The binder covers a patch where the edge of the target's β-sheet lies beside a helix, with a short loop at one side. This surface offers backbone groups for hydrogen bonding, a run of hydrophobic side chains, and polar and acidic residues along the helix. The target is a YHS domain-containing protein from a Chloroflexota bacterium, possibly just one domain of it, and the binder is a 123-residue nanobody. Every structure and every effect on binding described here is computed, not measured.

Target sequence: MIFKDPVCGKYIQRGKAHVVIEYEGVNYFLCCPRCQTEFEHNLKLYARPELGEKTRKLTQVPHHHYN

Starting nanobody: QVKLEESGGGSVQAGGSLRLSCAASGHISSDDAMGWFRQVPGKEREGVARIRLDINLKWYADSVRDRFTISQDNAKNTVYLQMNSLKLEDTAIYYCTLSSPGEPFTPSGPYVWGQGTQVTVSS

Predicted complex (target, then binder):
């Protein structure tokens, strides 16, 4: 499966991302540290769910209360 | 000064599970991130998982994102790494880390490192 980096638009194969960021139940795939940092600084601009993959770990528990 | 105390490491067969804990002593900023890096002997340290404490923003290495879950206990300045479906390649020393907001998910990012805990996965 191929994912689009929401910051730079590069396509990333599964297993090849620099980092996966989970935000509001969606996994986003970032190609490099620069894009990772830019994503963190501008979540509302970049965190567009259609670019990510819904996480299976959160579909059973809508709020994290096991902390 | 902030100190990080890791626990929960050990040996397990492939397919098994372990849960790591890391407690921070001292004052940390609410927007700091706590997380885990790991090091296989002879290789560079690599990021495993990280959570930003104030907004539950989570980072994972792509190789572990389906198998590992990071979480936090807000009252105790403690993070946990639940490691499921462990593989031989997960064998490493796992370091708890503390990073300022915006730092890259690379070994240059953390400003505090724990002493490390060994995780060994065998077949």

Numbering runs sequentially along each chain and follows no antibody scheme. In the starting model, binder Lys58 and Tyr60 pair their backbones with target Glu22 and Val20. The side chains of CDR2 residues Leu57 and Trp59 reach both sheet and helix, and binder Arg52 forms a salt bridge with target Glu40. The framework's Asp62 hydrogen bonds to the target's loop, while CDR3 meets the helix largely through its backbone. This design is the first lead, and each candidate is made from the current lead and compared with it.

## Candidate 1: P101I/F105I

The predicted affinity conferred by P101I/F105I falls far below that of the current lead. Binder position 101 only grazes target Glu40 with either residue. Binder Phe105 rests against target Val19 and makes a backbone hydrogen bond to Gln36, and isoleucine keeps neither interaction. Binder Trp59 also loses its packing against target Ile21, Gln36 and Glu40, so the disturbance spreads beyond CDR3, though it cannot be assigned to one mutation.

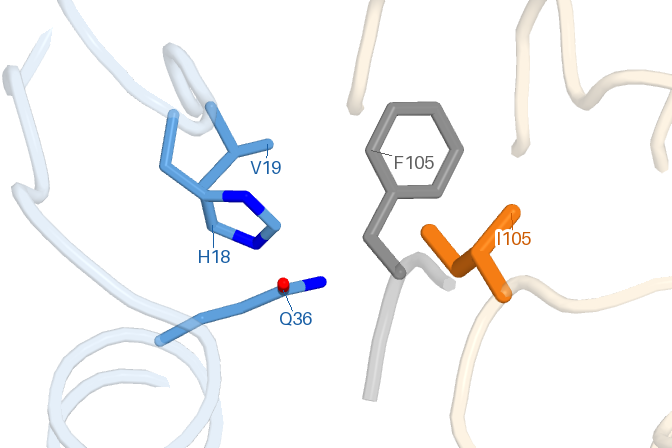
F105I beside target His18, Val19 and Gln36, with the old side chain in gray, the new one in orange and the target's residues in blue. Dashes in these pictures mark polar contacts in a single prediction; the text counts only contacts that most of the models share.

## Candidate 2: E103L/F105Q

If E103L/F105Q is made, the nanobody is expected to bind the target worse. Both original residues hydrogen bond to target Gln36 through their backbones, and neither replacement keeps a consistent contact. The pose shifts, breaking the salt bridge from binder Arg52 and loosening binder Trp59. New hydrogen bonds from the framework to target Tyr66 and Leu58 apparently do not make up the loss.

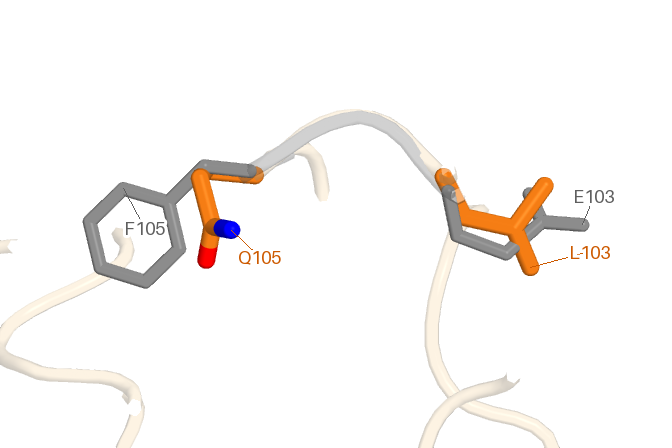
F105Q and E103L, with the old binder laid onto the new pose and no target residue near enough to draw.

## Candidate 3: G102S

G102S is predicted to be a large setback. The backbone of binder Gly102 hydrogen bonds to target Thr37 and Glu40, whereas serine merely brushes Thr37 and His41. Neighbouring CDR3 residues also let go of target Gln36 and Pro33. Glycine fits tight spaces and allows unusual backbone angles, and this loop may need either property.

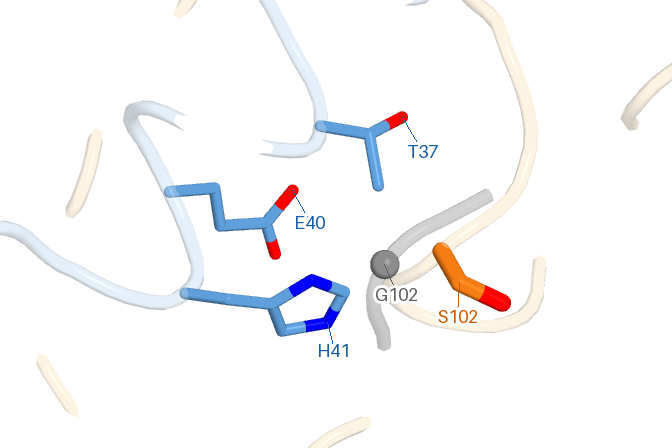
G102S with target Thr37, Glu40 and His41.

## Candidate 4: F105L

The F105L variant is modelled as a far worse binder than the current lead. Leucine keeps the backbone hydrogen bond to target Gln36 but gives up the contact with Val19. Binder Glu103 loses its own bond to that glutamine, and binder Pro104 replaces Thr106 against target Pro33. This single mutation suggests that position 105 needs the ring's reach or flat shape as well as hydrophobicity.

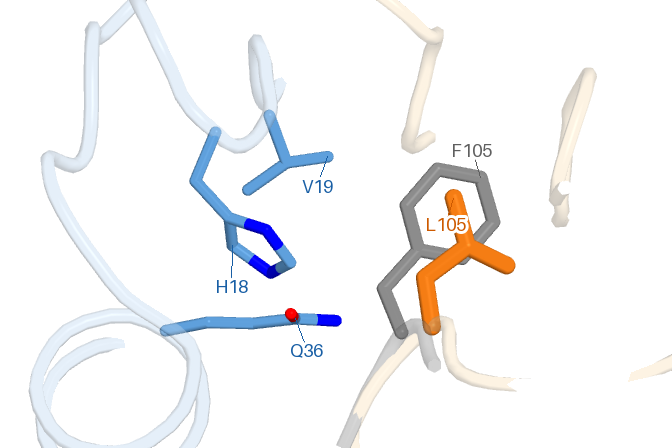
F105L with target His18, Val19 and Gln36.

## Candidate 5: P101S

With P101S, the binder's predicted grip on the target is about the same. Proline and serine each make only glancing contact with target Glu40, so there is little to gain or lose, and the loop seems not to depend on this proline's rigidity. The mutation is not carried forward.

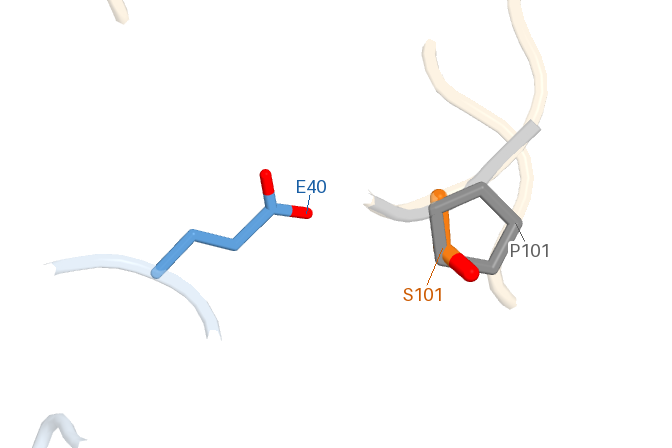
P101S beside target Glu40.

## Candidate 6: W59Y

Swap in W59Y and the nanobody ends up a stronger binder in the prediction. Like tryptophan, tyrosine lies against target Val19, Ile21, Gln36 and Glu40, and it adds a hydrogen bond to Glu40. A ring tipped with a hydroxyl suits a spot that is partly hydrophobic and partly polar, which may explain its advantage over tryptophan. This candidate becomes the current lead.

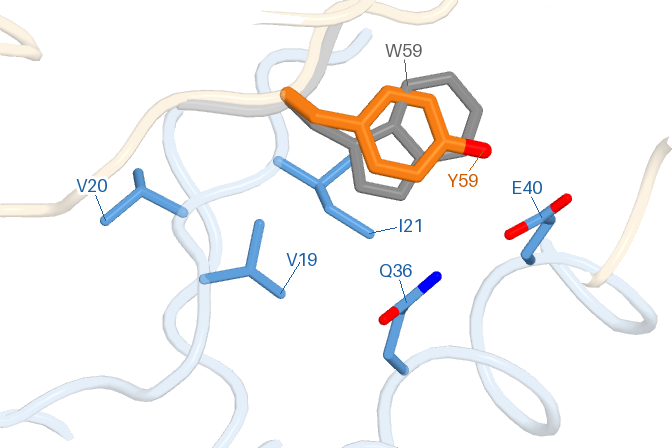
W59Y among target Val19, Val20, Ile21, Gln36 and Glu40.

## Candidate 7: K58N

The computed affinity conferred by K58N roughly equals that of the current lead. Asparagine loses lysine's packing against target Glu22 but preserves the hydrogen bond between the two backbones. That bond needs no particular side chain, which probably explains the tolerance. The lead keeps Lys58.

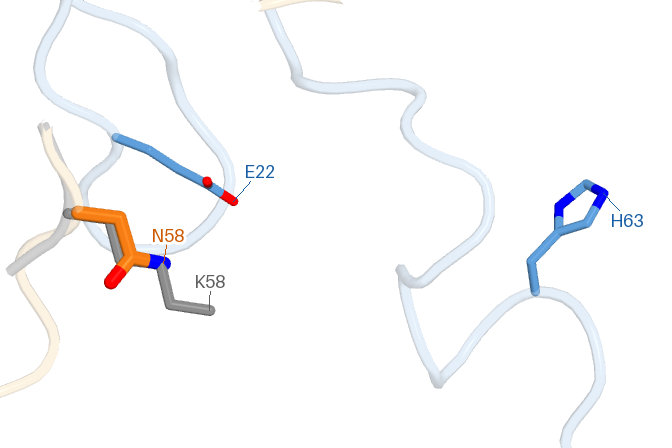
K58N with target Glu22 and His63.

## Candidate 8: L57W

If L57W is made, binding is predicted to be much worse. Binder Leu57 nestles among target Ile21, Tyr23, Glu40 and Leu43, and tryptophan loses the Ile21 contact. Although binder Asp62 gains contact with target Phe29, binder Gly102 loses its bonds to target Thr37 and Glu40. The bulky indole may seat poorly between sheet and helix, disturbing CDR3 as a result.

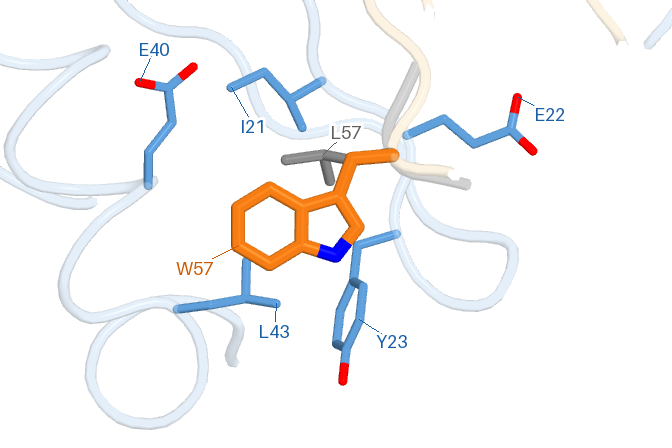
L57W among target Ile21, Glu22, Tyr23, Glu40 and Leu43.

## Candidate 9: K58Q/F105A

K58Q/F105A is likely a major setback, according to the model. Glutamine retains lysine's interactions with target Glu22, but alanine at binder position 105 loses the Val19 contact and the Gln36 hydrogen bond on the target. New framework contacts with target Phe29, Asn27 and Leu58 do not rescue it. Candidate 4 makes the missing ring the likelier cause, although neither mutation is tested alone.

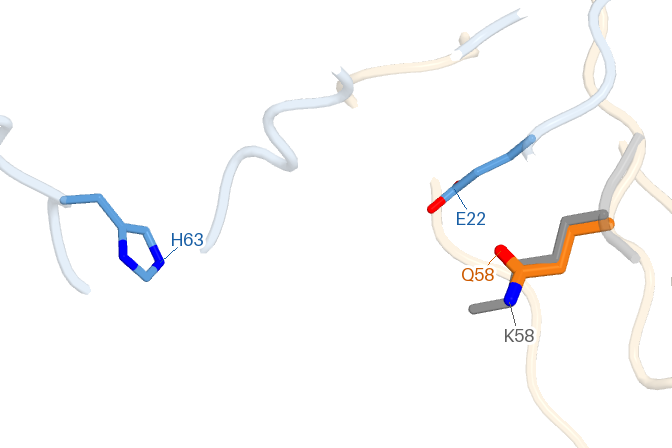
K58Q with target Glu22 and His63.

## Candidate 10: L57F

Against this target, the L57F variant is predicted to be a far poorer binder than the current lead. Phenylalanine keeps all of leucine's partners and even adds target Phe39, while binder Gly102 loses its bond to target Glu40. The contacts alone hardly explain so large a drop, but they show that touching more residues need not mean fitting better.

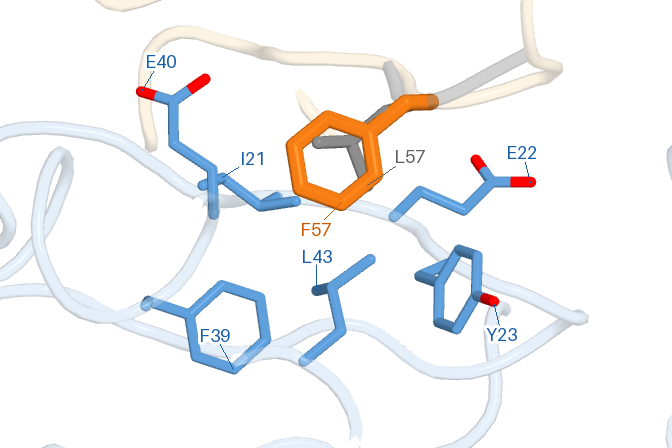
L57F among target Ile21, Glu22, Tyr23, Phe39, Glu40 and Leu43.

## Candidate 11: E103N/T106W

With E103N/T106W, the binder is expected to grip the target less well. In the current lead, Thr106 only skims target His18 and Pro33, and tryptophan makes fuller contact with that proline. Meanwhile, binder position 103 loses its backbone hydrogen bond to target Gln36. The lost bond may outweigh the added packing, but the two mutations cannot be separated.

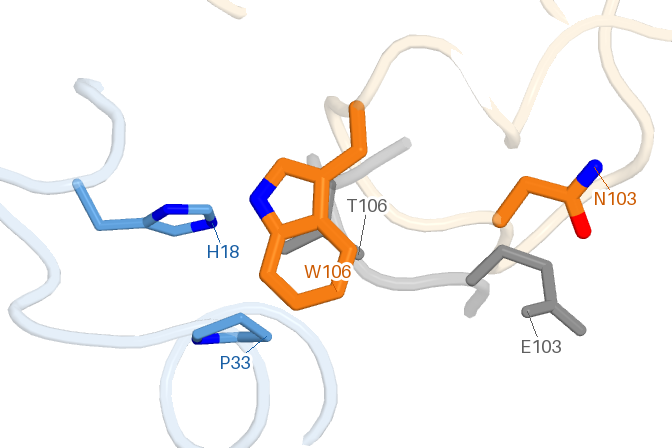
T106W and E103N with target His18 and Pro33.

## Candidate 12: Y59R

Swap in Y59R and the modelled binder ends up far weaker. Arginine still lies against target Val19, Ile21 and Gln36, and it replaces tyrosine's hydrogen bond to Glu40 with a salt bridge. Binder Ile55 also reaches target Tyr23. However, backbone bonds disappear from binder Arg65 and Phe68 to target Lys57, and from binder Phe105 to target Gln36. An attractive charge pair evidently does not guarantee a better interface.

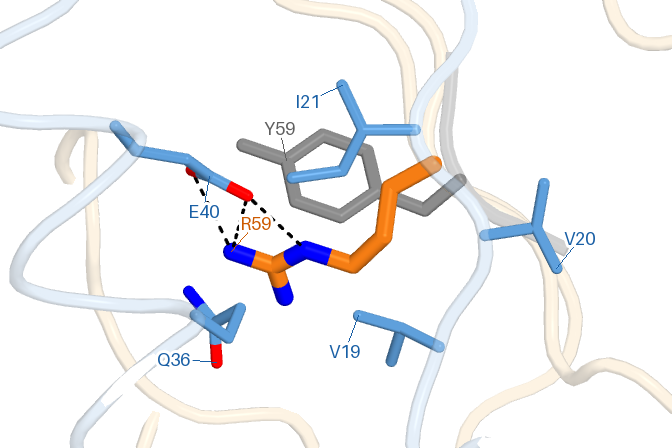
Y59R among target Val19, Val20, Ile21, Gln36 and Glu40.

## Candidate 13: L57Y

The predicted affinity conferred by L57Y trails that of the current lead by a wide margin. Tyrosine keeps leucine's contacts with target Tyr23 and Leu43 but loses Ile21 and Glu40. Binder Tyr59 comes away from target Gln36, and binder Gly102 again loses its bond to target Glu40. All three aromatic replacements break that bond, which suggests that a ring is the wrong shape for position 57.

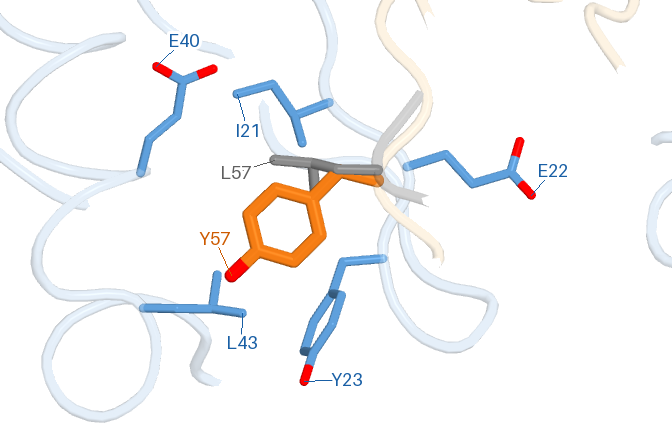
L57Y among target Ile21, Glu22, Tyr23, Glu40 and Leu43.

## Candidate 14: K58V

If K58V is made, the nanobody is expected to bind about equally well. Valine, like asparagine, gives up packing against target Glu22 while the backbone pairing survives. CDR3 adjusts, with Gly102 losing its bond to target Thr37, binder Pro104 settling against that threonine, and binder Phe105 gaining a backbone bond to target His18. The side chain at 58 again seems to matter little, and the lead is unchanged.

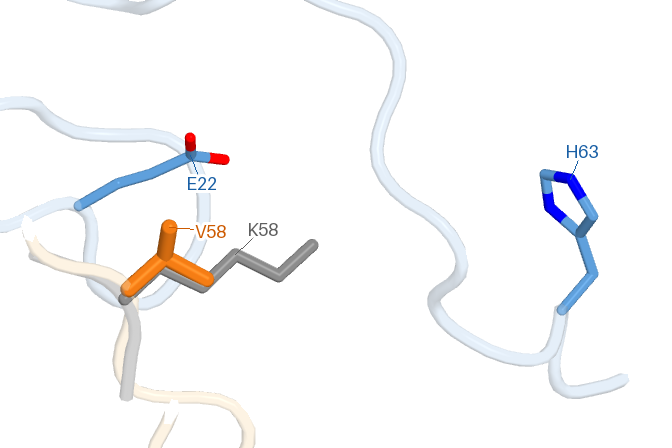
K58V with target Glu22 and His63.

## Candidate 15: Y59D/E103T

Y59D/E103T is predicted to be an improvement. Of tyrosine's packing partners, binder Asp59 keeps only target Val19, and it trades the hydrogen bond to target Glu40 for a nearby like charge, which would normally be unfavorable. Binder Thr103 preserves the backbone bond to target Gln36.

The explanation may lie elsewhere. Binder Arg50 now forms a salt bridge with target Glu40, and binder Ile55 and Pro104 meet target Tyr23 and Thr37 respectively, although backbone bonds to target Lys57 and Thr37 are lost. A small acidic residue at 59 could make room for the arginine and help position it, but neither mutation is isolated. Both are carried forward in the new current lead.

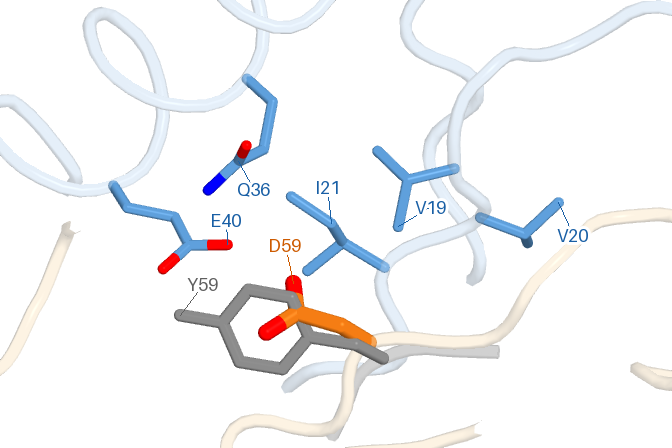
Y59D among target Val19, Val20, Ile21, Gln36 and Glu40.

## Candidate 16: L57N

The L57N variant is computed to be a much worse binder than the current lead. It cannot be placed reliably on the target, so there are no new contacts to interpret. Asparagine is close to leucine in size but polar, and probably a poor partner for target Ile21, Tyr23 and Leu43.

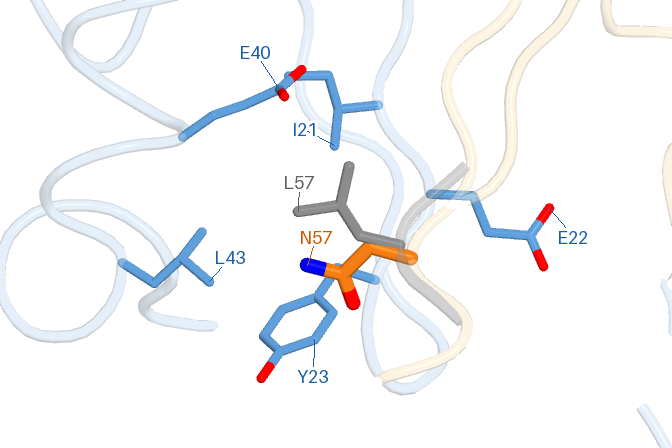
L57N, laid onto the earlier design's pose, with target Ile21, Glu22, Tyr23, Glu40 and Leu43.

## Candidate 17: G102D/P104T

With G102D/P104T, the binder's predicted grip is far weaker. In the current lead, Gly102 bonds through its backbone to target His41, and aspartate also hydrogen bonds there. Binder position 104 moves from target Thr37 to Pro33, while binder Thr103, Phe105 and Thr106 lose their respective interactions with target Gln36, His18 and Pro33. Replacing a glycine and a proline together plausibly reshapes the loop, though either change could be responsible.

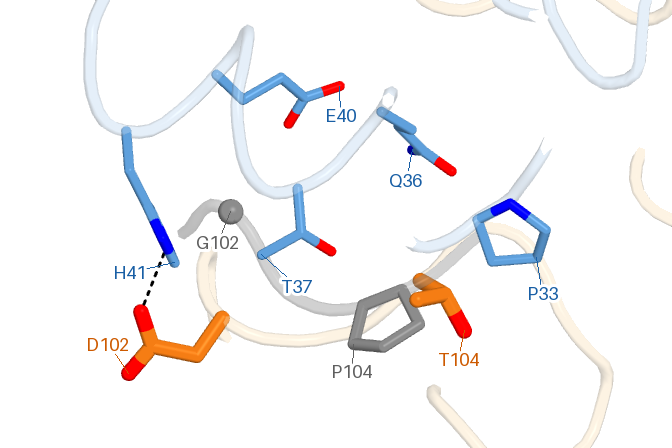
P104T and G102D with target Pro33, Gln36, Thr37, Glu40 and His41.

## Candidate 18: R50K/L57R

Swap in R50K/L57R and the nanobody is predicted to end up a much weaker binder. No dependable arrangement of the complex emerges, so any explanation rests on chemistry. Arginine at binder position 57 brings a charge to leucine's largely hydrophobic seat, and lysine at 50 may not reproduce the salt bridge to target Glu40.

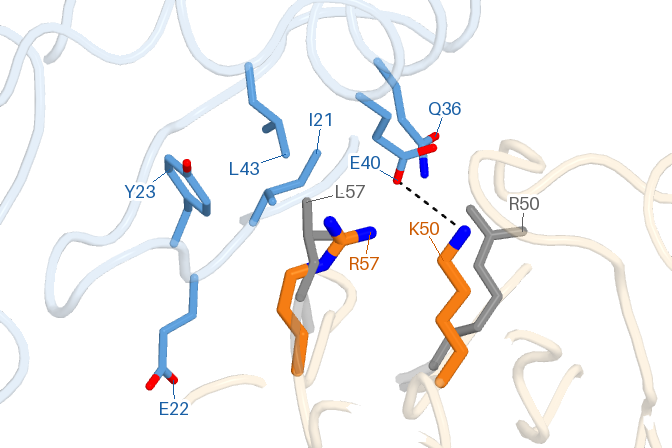
L57R and R50K, laid onto the earlier design's pose, with target Ile21, Glu22, Tyr23, Gln36, Glu40 and Leu43.

## Candidate 19: R50Y/F105S

The expected affinity conferred by R50Y/F105S lags far behind that of the current lead. Here too the binder's placement is too uncertain for contacts to be read. The mutations remove both the charge that pairs with target Glu40 and the ring that rests on target Val19, and either loss could contribute.

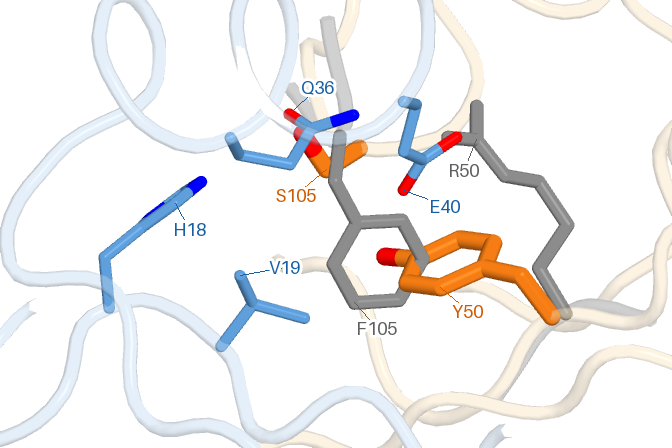
F105S and R50Y, laid onto the earlier design's pose, with target His18, Val19, Gln36 and Glu40.

## The final design

The best design overall is candidate 15, which is predicted to bind far better than the starting nanobody and has a confidently modelled interface. It differs from the start by W59D/E103T, with position 59 having passed through tyrosine on the way.

Final sequence: QVKLEESGGGSVQAGGSLRLSCAASGHISSDDAMGWFRQVPGKEREGVARIRLDINLKDYADSVRDRFTISQDNAKNTVYLQMNSLKLEDTAIYYCTLSSPGTPFTPSGPYVWGQGTQVTVSS

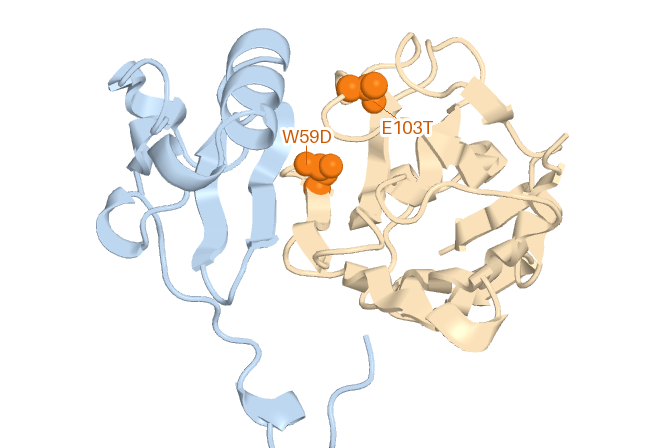
The whole final complex, with the target in pale blue, the binder in pale orange and the side chains that differ from the start as orange spheres.

## What this target wants

The predictions favor a binder that pairs its backbone with the target's strand at Val20 and Glu22 and places a medium-sized aliphatic side chain between sheet and helix. Binder Leu57 fills that role against target Ile21, Tyr23 and Leu43, and every candidate with an aromatic, polar or charged replacement fares far worse. Its neighbour at 58 works mainly through the backbone and accepts asparagine or valine. Binder Tyr60, Asp62 and Arg65 also contact the target, but their side-chain preferences are untested.

Near target Glu40, the favored arrangement is a salt bridge from binder Arg50, seen when Asp59 and Thr103 come together. As single changes at binder position 59, tyrosine outperforms tryptophan and arginine does poorly, so charges here are best judged together with their neighbours.

Along the helix, the predictions favor a CDR3 that keeps Gly102, presents backbone groups to target Gln36, and lays Phe105 against target Val19. Binder position 101 tolerates serine. The changes to avoid are adding a side chain at 102, removing the ring at 105, and making 57 bulkier or polar.